# A nanobody against a Mogibacterium PadR family regulator

The target is a PadR family transcriptional regulator from Mogibacterium.

Target sequence: MKNDKLSGNTEMLVLNLLNEKDMYGYEIIATLRQRSENVFDLKTGTLYPLLHQLEKKKYLKAYEQEVGGKRRKYYSITALGRAFVKEKELQWKVYMKAVNQVIDGK

Starting nanobody, numbered sequentially: EVQLVESGGGLVQPGGSLRLSCAASDYISSFDEMGWYRQAPGKGREFVAAILRNGLTFYADSVKGRFTISRDNSKNTVYLQMNSLRAEDTAVYYCAATRIESNVGKYWGQGTQVTVSS

Here is the predicted structure of the unmutated complex.
């Protein structure tokens, strides 16, 4: 059985990257790894099922495009995906504040 | 069968304004979302702005406060008012439309060039 908490956080992170621009699968992996300073190192076997699930939820859509002479499958966040990310980020920030208050004694 | 036709692109100086229009072959009320994307040479398409069927709007951080998406159902047209233009706004701008329940991805226009140059 998959860990739904990990999947949910990973969904938010992937969709957050797509708020900036459309990306292809490897670009998502590389960007997430770079921004997290190697903390999040998704494998293709994890990423592509996640992207398929997000597409089924209508949070993103895919299309093909030639960029720099290479034809690639790009992923584009939808308005539903943007709303989902915003809500998940608010929930995460509330959670982080609560955790820090306990840790810091406040 | 859905066709989107952009217009209003052109050459403009930094700080200037342009208004893009997107005319649709279907009623724009039939789409769950219409919006604008842009693509600079060698890059992927980048989200700019969207308007949902219920009138809610969304903007990329890079354009908030400068760009305004709107629509006029009677003219079957979606607009992008672009103010305070910068060199980094130079791109081909594409109109896009989606139906969430459709198996078709996005419908795209042909694009209109916006060039911001002194």
């Amino acid at each position: 059985m998959k860990n739904d908490k990990l999947s949910g956080n990973t969904e938010m992170l992937v969709l957050n990257l797509l708020n900036e621009k459309d990306m292809y699968g490897y670009e998502i992996i590389a960007t997430l790894r770079q921004r997290s300073e190697n903390v999040f190192d998704l494998k293709t076997g994890t990423l592509y099922p996640l992207l398929h699930q997000l597409e089924k939820k209508k949070y993103l859509k895919a299309y093909e495009q030639e960029v720099g002479g290479k034809r690639r499958k790009y992923y584009s966040i939808t308005a539903l995906g943007r709303a989902f990310v915003k809500e998940k980020e608010l929930q995460w920030k509330v959670y982080m504040k609560a955790v820090n208050q306990v840790i810091d004694g406040k | 069968e859905v066709q989107l036709v952009e217009s209003g692109g052109g050459l403009v100086q930094p700080g200037g304004s342009l208004r893009l229009s997107c005319a649709a072959s279907d009623y724009i009320s039939s789409f769950d979302e219409m919006g604008w994307y842009r693509q600079a040479p060698g890059k992927g398409r980048e989200f700019v702005a969207a308007i949902l069927r219920n009138g809610l709007t969304f903007y990329a951080d890079s354009v908030k406060g400068r760009f305004t998406i709107s629509r006029d159902n009677s003219k079957n047209t979606v607009y992008l008012q672009m103010n305070s233009l910068r060199a980094e706004d130079t791109a081909v701008y594409y109109c896009a439309a989606t139906r969430i329940e459709s198996n078709v991805g996005k419908y795209w226009g042909q694009g209109t060039q916006v060039t911001v140059s002194s």

All structures and binding changes here are computed predictions, not measurements.

## CDR2 and CDR3 near target A79 and K61

The first candidate combines F58Y in CDR2 with I100E in CDR3, and the predicted outcome is a loss of binding. In the starting design, our reference, F58 rests against target R82, and I100 against target K58 and L80. Glutamate may suit that leucine poorly, but the candidate has no reliable pose in which to check. The reference stays until a candidate beats it.

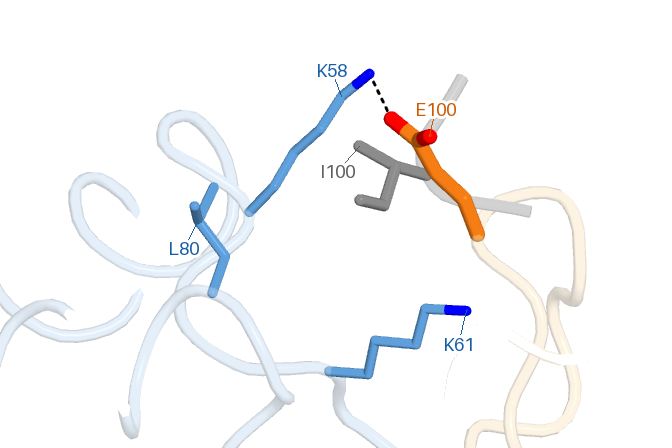
I100E near target K58, K61 and L80, with the old side chain gray, the new one orange and target residues blue. Dashes in these pictures mark polar contacts in a single prediction; only those that persist from model to model count as bonds in the text.

With S102N and G105R, both in CDR3, the candidate is predicted to bind more weakly than the reference. Both original residues only graze target K61. The new contacts are uncertain, though arginine could bring an unwelcome positive charge near that lysine.

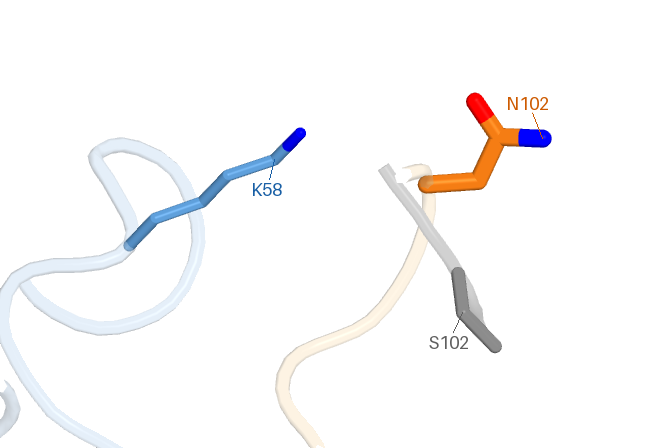
S102N with target K58.

Given L52I in CDR2 and G105K, the candidate is expected to fall short of the reference. L52 lies against target A79. Isoleucine stays hydrophobic but branches closer to the backbone, while lysine adds bulk and charge near target K61. Without a dependable pose, neither can be singled out.

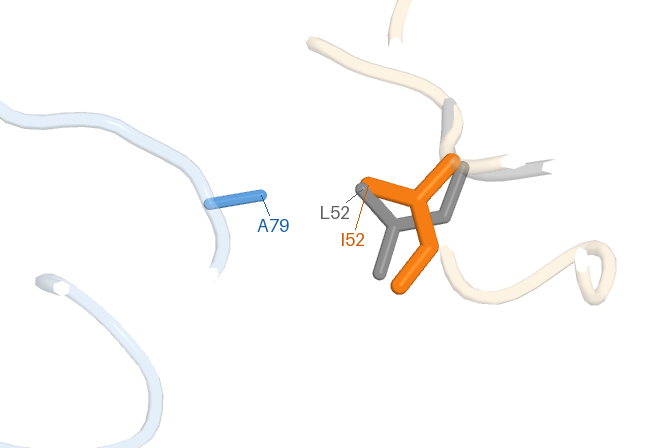
L52I by target A79, overlaid on the reference pose.

As a result of F58Y and K106Y, predicted affinity is lost. F58 gains a hydroxyl at its contact with target R82, and CDR3's K106, which brushes target S76 and I77, loses its charge. The model cannot place this candidate confidently. F58Y has now appeared in two losses, though never alone.

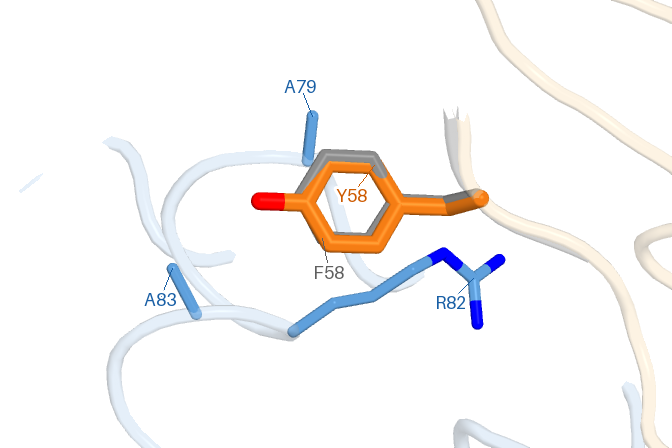
F58Y near target A79, R82 and A83, overlaid on the reference pose.

For L52F with S102T, predicted binding moves downward. A ring replaces the leucine against target A79, and a methyl group is added near target K61. Crowding is plausible, but the pose is too uncertain to show it.

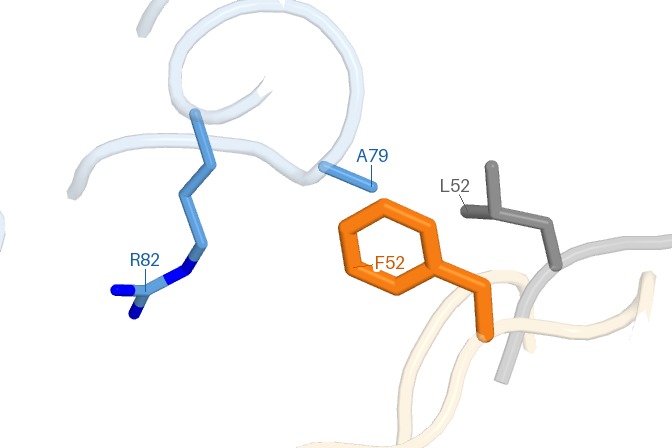
L52F near target A79 and R82.

## CDR3 along the target's strands

The modelled outcome of S102Q and K106S is poorer engagement. S102 lies at the edge of target K61, and K106 at the edge of target S76 and I77. With no trustworthy new pose, such light contacts do not explain the loss.

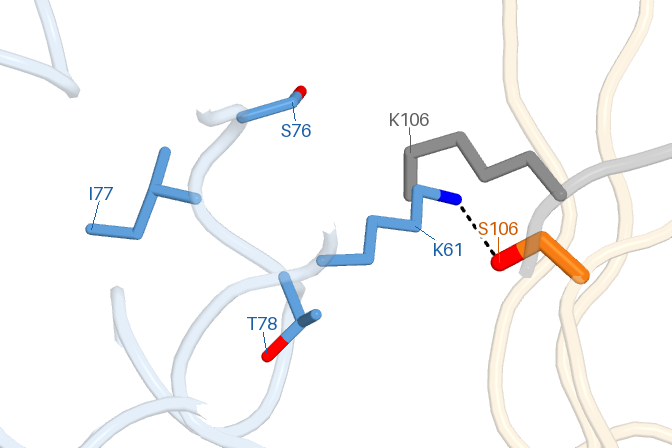
K106S near target K61, S76, I77 and T78.

Against the reference, the candidate with L52K and CDR3's R99L binds more weakly in the model. Lysine puts a charge where leucine met the methyl group of target A79, probably a poor match. R99 hardly reaches target K61, and neither replacement can be placed reliably.

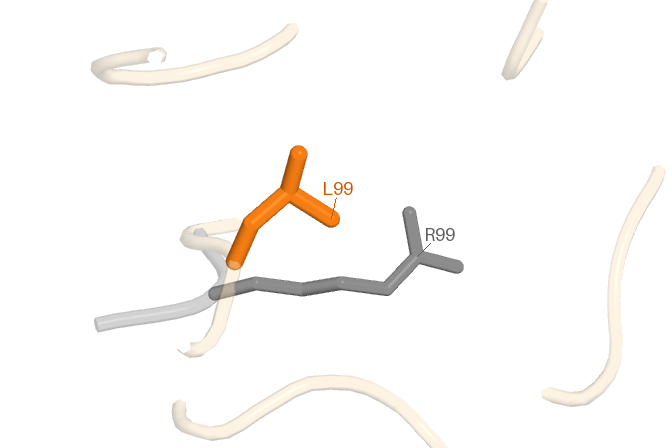
R99L overlaid on the reference pose, with no target residue close enough to draw.

Given R99T and S102G, binding is expected to fall below the reference's. Both mutations shorten residues that skim target K61, and no convincing pose emerges. Glycine may loosen the loop, making it costlier to order on binding.

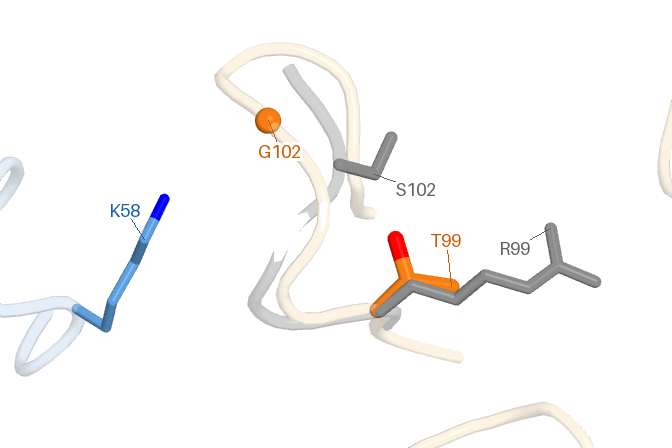
R99T and S102G with target K58, overlaid on the reference pose.

R99S and G105Y together cost predicted affinity. Both positions lightly touch target K61 in the reference, and their new contacts are unresolved. Glycine allows tight spacing and backbone angles that tyrosine may not tolerate.

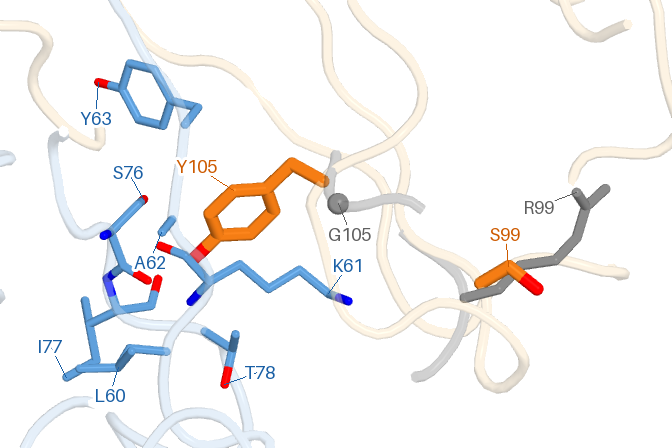
G105Y and R99S near target K61, Y63 and S76, overlaid on the reference pose.

For G105N with K106S, the computed direction of binding is downward. These neighbors originally brush target K61, S76 and I77, and the candidate has no settled pose. Even a modest, neutral replacement for glycine accompanies a loss, though K106S could be responsible.

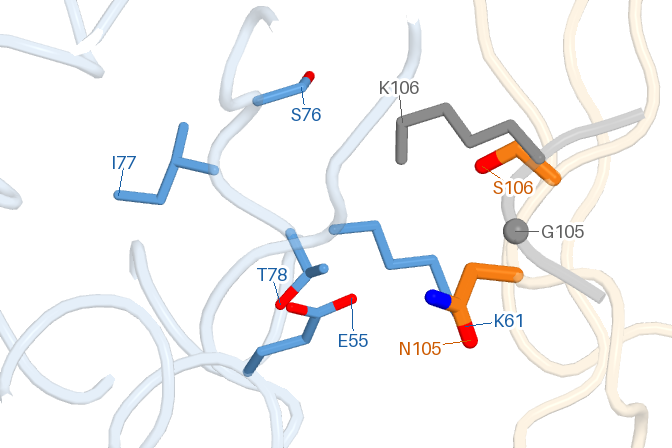
K106S and G105N near target K61, S76 and I77, overlaid on the reference pose.

## CDR2 beside target A79 and L80

The predicted outcome of L52W and G105K is reduced binding. Tryptophan may be too large for leucine's place against target A79, and lysine again approaches target K61 with a like charge. No reliable pose separates these explanations.

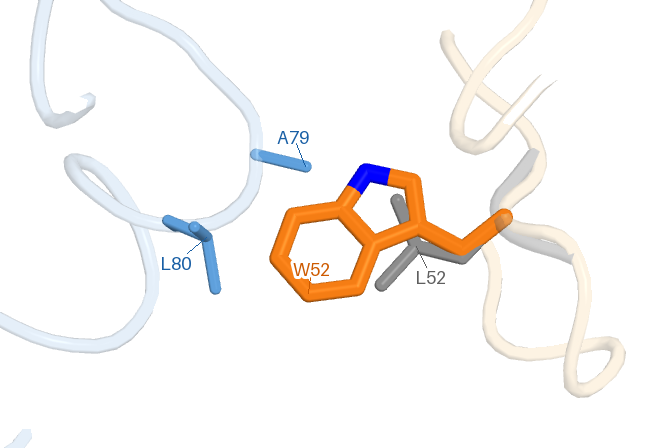
L52W near target A79 and L80, overlaid on the reference pose.

Compared with the reference, the candidate with L52I and CDR3's N103D is predicted to bind far more tightly. The pose shifts, and position 52 moves from target A79 to L80, a good hydrophobic partner for isoleucine. N103 had no stable contact, and D103 only grazes target Y63 and E64.

Elsewhere, binder F58 trades target R82 for A83, and binder D61 forms a salt bridge with target K86, although binder K64 also comes near that like charge. Binder I100 leaves target L80, and binder W108 loses its packing on target Y63. The gain may come from this overall reseating, and it belongs to the pair, since L52I lost alongside G105K. This candidate becomes the reference.

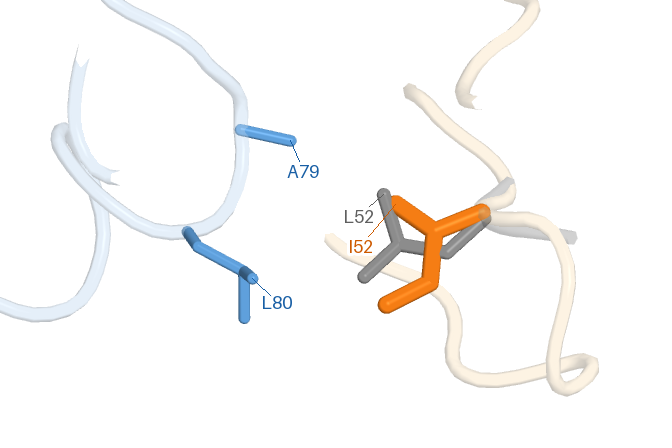
L52I near target A79 and L80, with the old binder overlaid on the new pose.

Given T57A and F58E in CDR2, the candidate is expected to fall far short of the new reference. T57 has no lasting target contact, but F58 covers target A79 and A83. Glutamate may be a poor substitute against two alanines in this pose, although the candidate's own pose is unresolved.

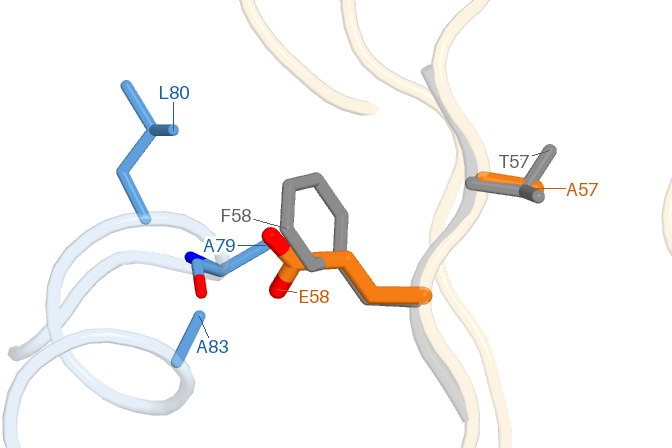
F58E and T57A near target A79, L80 and A83, overlaid on the reference pose.

## Hydrogen bonds and packing across the loops

With R99T and G105P, much predicted affinity is lost. In the current reference, both positions make backbone hydrogen bonds to target K61. Proline lacks an amide hydrogen and restricts the backbone, so it could disrupt this pairing, but no dependable pose confirms that.

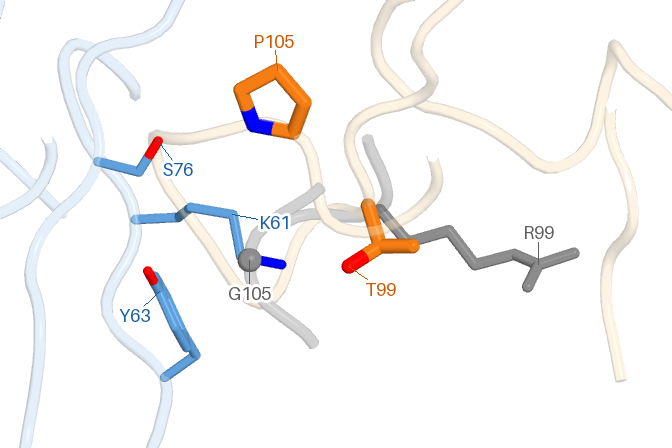
G105P and R99T near target K61, Y63 and S76, overlaid on the reference pose.

For E33G in CDR1 with K106R, predicted binding drops sharply. E33 packs against target A79 and hydrogen-bonds to its backbone, while K106 hydrogen-bonds to target S76. Glycine removes the first side chain and arginine reshapes the second, so both contacts are at risk. The model finds no secure placement.

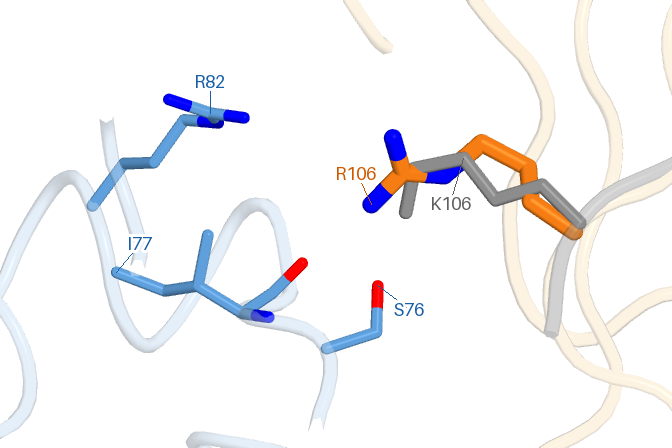
K106R near target S76, I77 and R82, overlaid on the reference pose.

The computed outcome of I52L and I100T is a large loss. I52 sits against target L80, and I100 against target K58. Threonine offers less nonpolar surface for that lysine's hydrocarbon stem. With two mutations and an uncertain pose, this reversion does not isolate the value of I52.

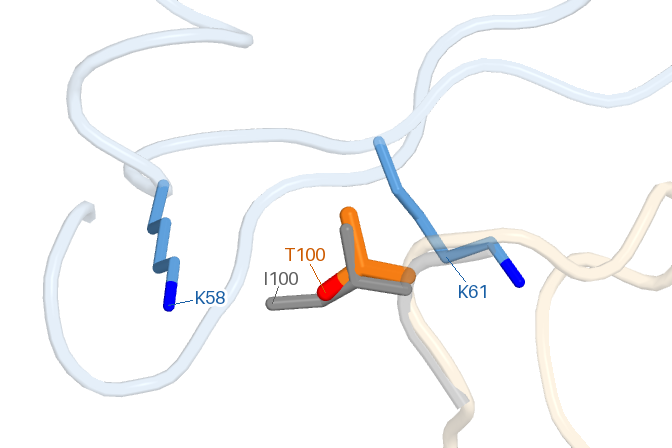
I100T near target K58 and K61, overlaid on the reference pose.

## The target's basic side chains

Set against the reference, the candidate with N54D in CDR2 and T98D in CDR3 is predicted to bind more tightly. Position 54 has no consistent contact before or after. T98 only skimmed target K61, whereas D98 forms a salt bridge with it.

The pose shifts again. Binder E33 gives up target A79 to pack and form a salt bridge with target R82, and F58 also leaves A79. Framework F47 gains a backbone-to-backbone hydrogen bond with target E20. Better charge pairing plausibly contributes, and both mutations pass into the new reference.

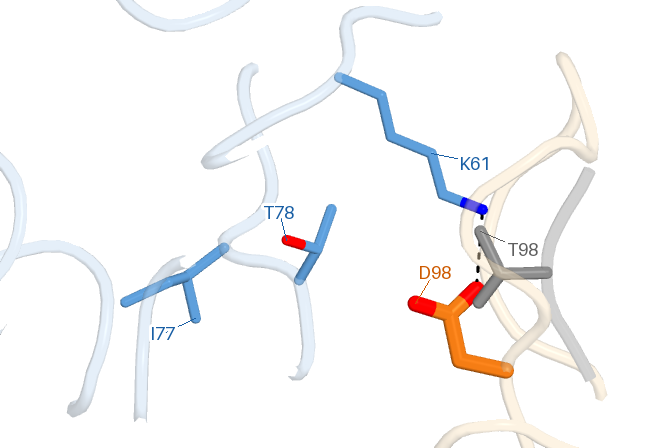
T98D near target K61, I77 and T78.

Given A50V in CDR2 and E101L in CDR3, binding is expected to fall well below the reference's. A50 just reaches target R82, and E101 forms a salt bridge with target K58. Leucine cannot keep that bridge, and valine may crowd the arginine, though no reliable pose shows either effect.

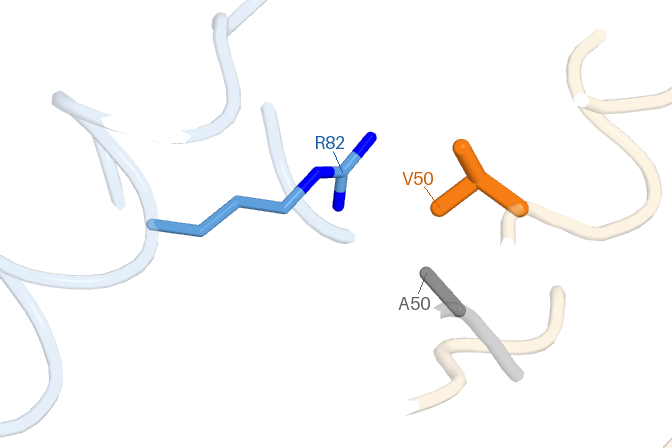
A50V near target R82.

As a result of F58E and D98L, predicted affinity is gained. F58 lay against target R82, A83 and K86, whereas E58 packs against R82 and forms a salt bridge with it. L98 exchanges aspartate's salt bridge for packing against target K61 and T78. Binder I100 gains a backbone hydrogen bond to target K61, and K106 gains packing on target Y63. Lost are E33's packing on target R82, Y37's hydrogen bond to it, and F47's packing on target E20.

F58E accompanied a large loss earlier, when position 58 faced two alanines. Facing arginine may explain the difference, but the partner mutation differs too. Both mutations are kept.

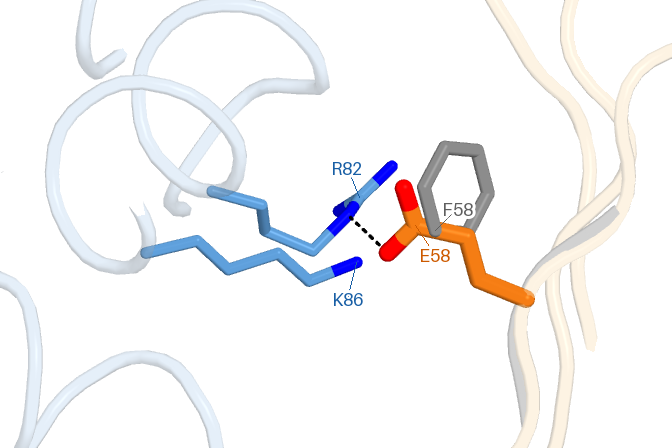
F58E near target R82 and K86, with the old binder overlaid on the new pose.

## The assembled interface

This last candidate is the best overall, with a confidently modelled interface and far stronger predicted binding than the start. It carries L52I, N54D, F58E, T98L and N103D.

Final nanobody: EVQLVESGGGLVQPGGSLRLSCAASDYISSFDEMGWYRQAPGKGREFVAAIIRDGLTEYADSVKGRFTISRDNSKNTVYLQMNSLRAEDTAVYYCAALRIESDVGKYWGQGTQVTVSS

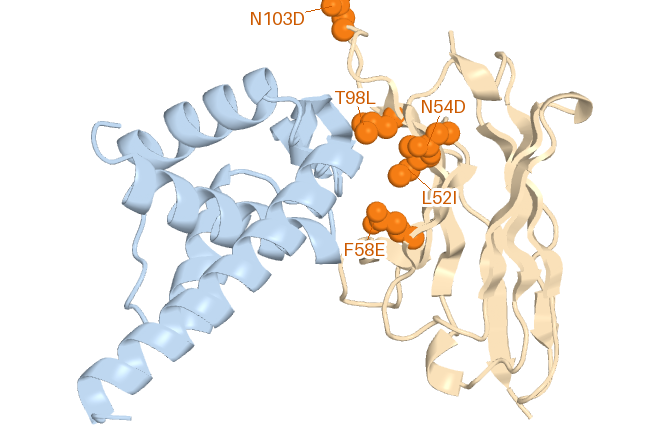
The final complex, with the target pale blue, the binder pale orange and side chains that differ from the start as orange spheres.

The predictions favor acidic binder residues facing the target's positive charges: E33 and E58 at R82, and E101 at K58. They favor aliphatic packing nearby, with binder I52 on target A79, L98 on target K61 and T78, and I100 on target K58 and T78. A lysine can thus be engaged through its stem as well as its charge.

Backbone hydrogen bonds link binder I100 and S102 to target K61, and binder F47 to target E20. Binder K106 supplies a long, positive side chain that bridges to target D22, hydrogen-bonds to S76 and packs on S76 and Y63. Framework W108 adds aromatic packing and a hydrogen bond at target Y63.

Since every mutation came paired, the cautions are tentative. The predictions disfavor aromatic or positive residues at binder position 52, polar replacements for I100, replacing G105 or R99, and removing the acids at 33 and 101.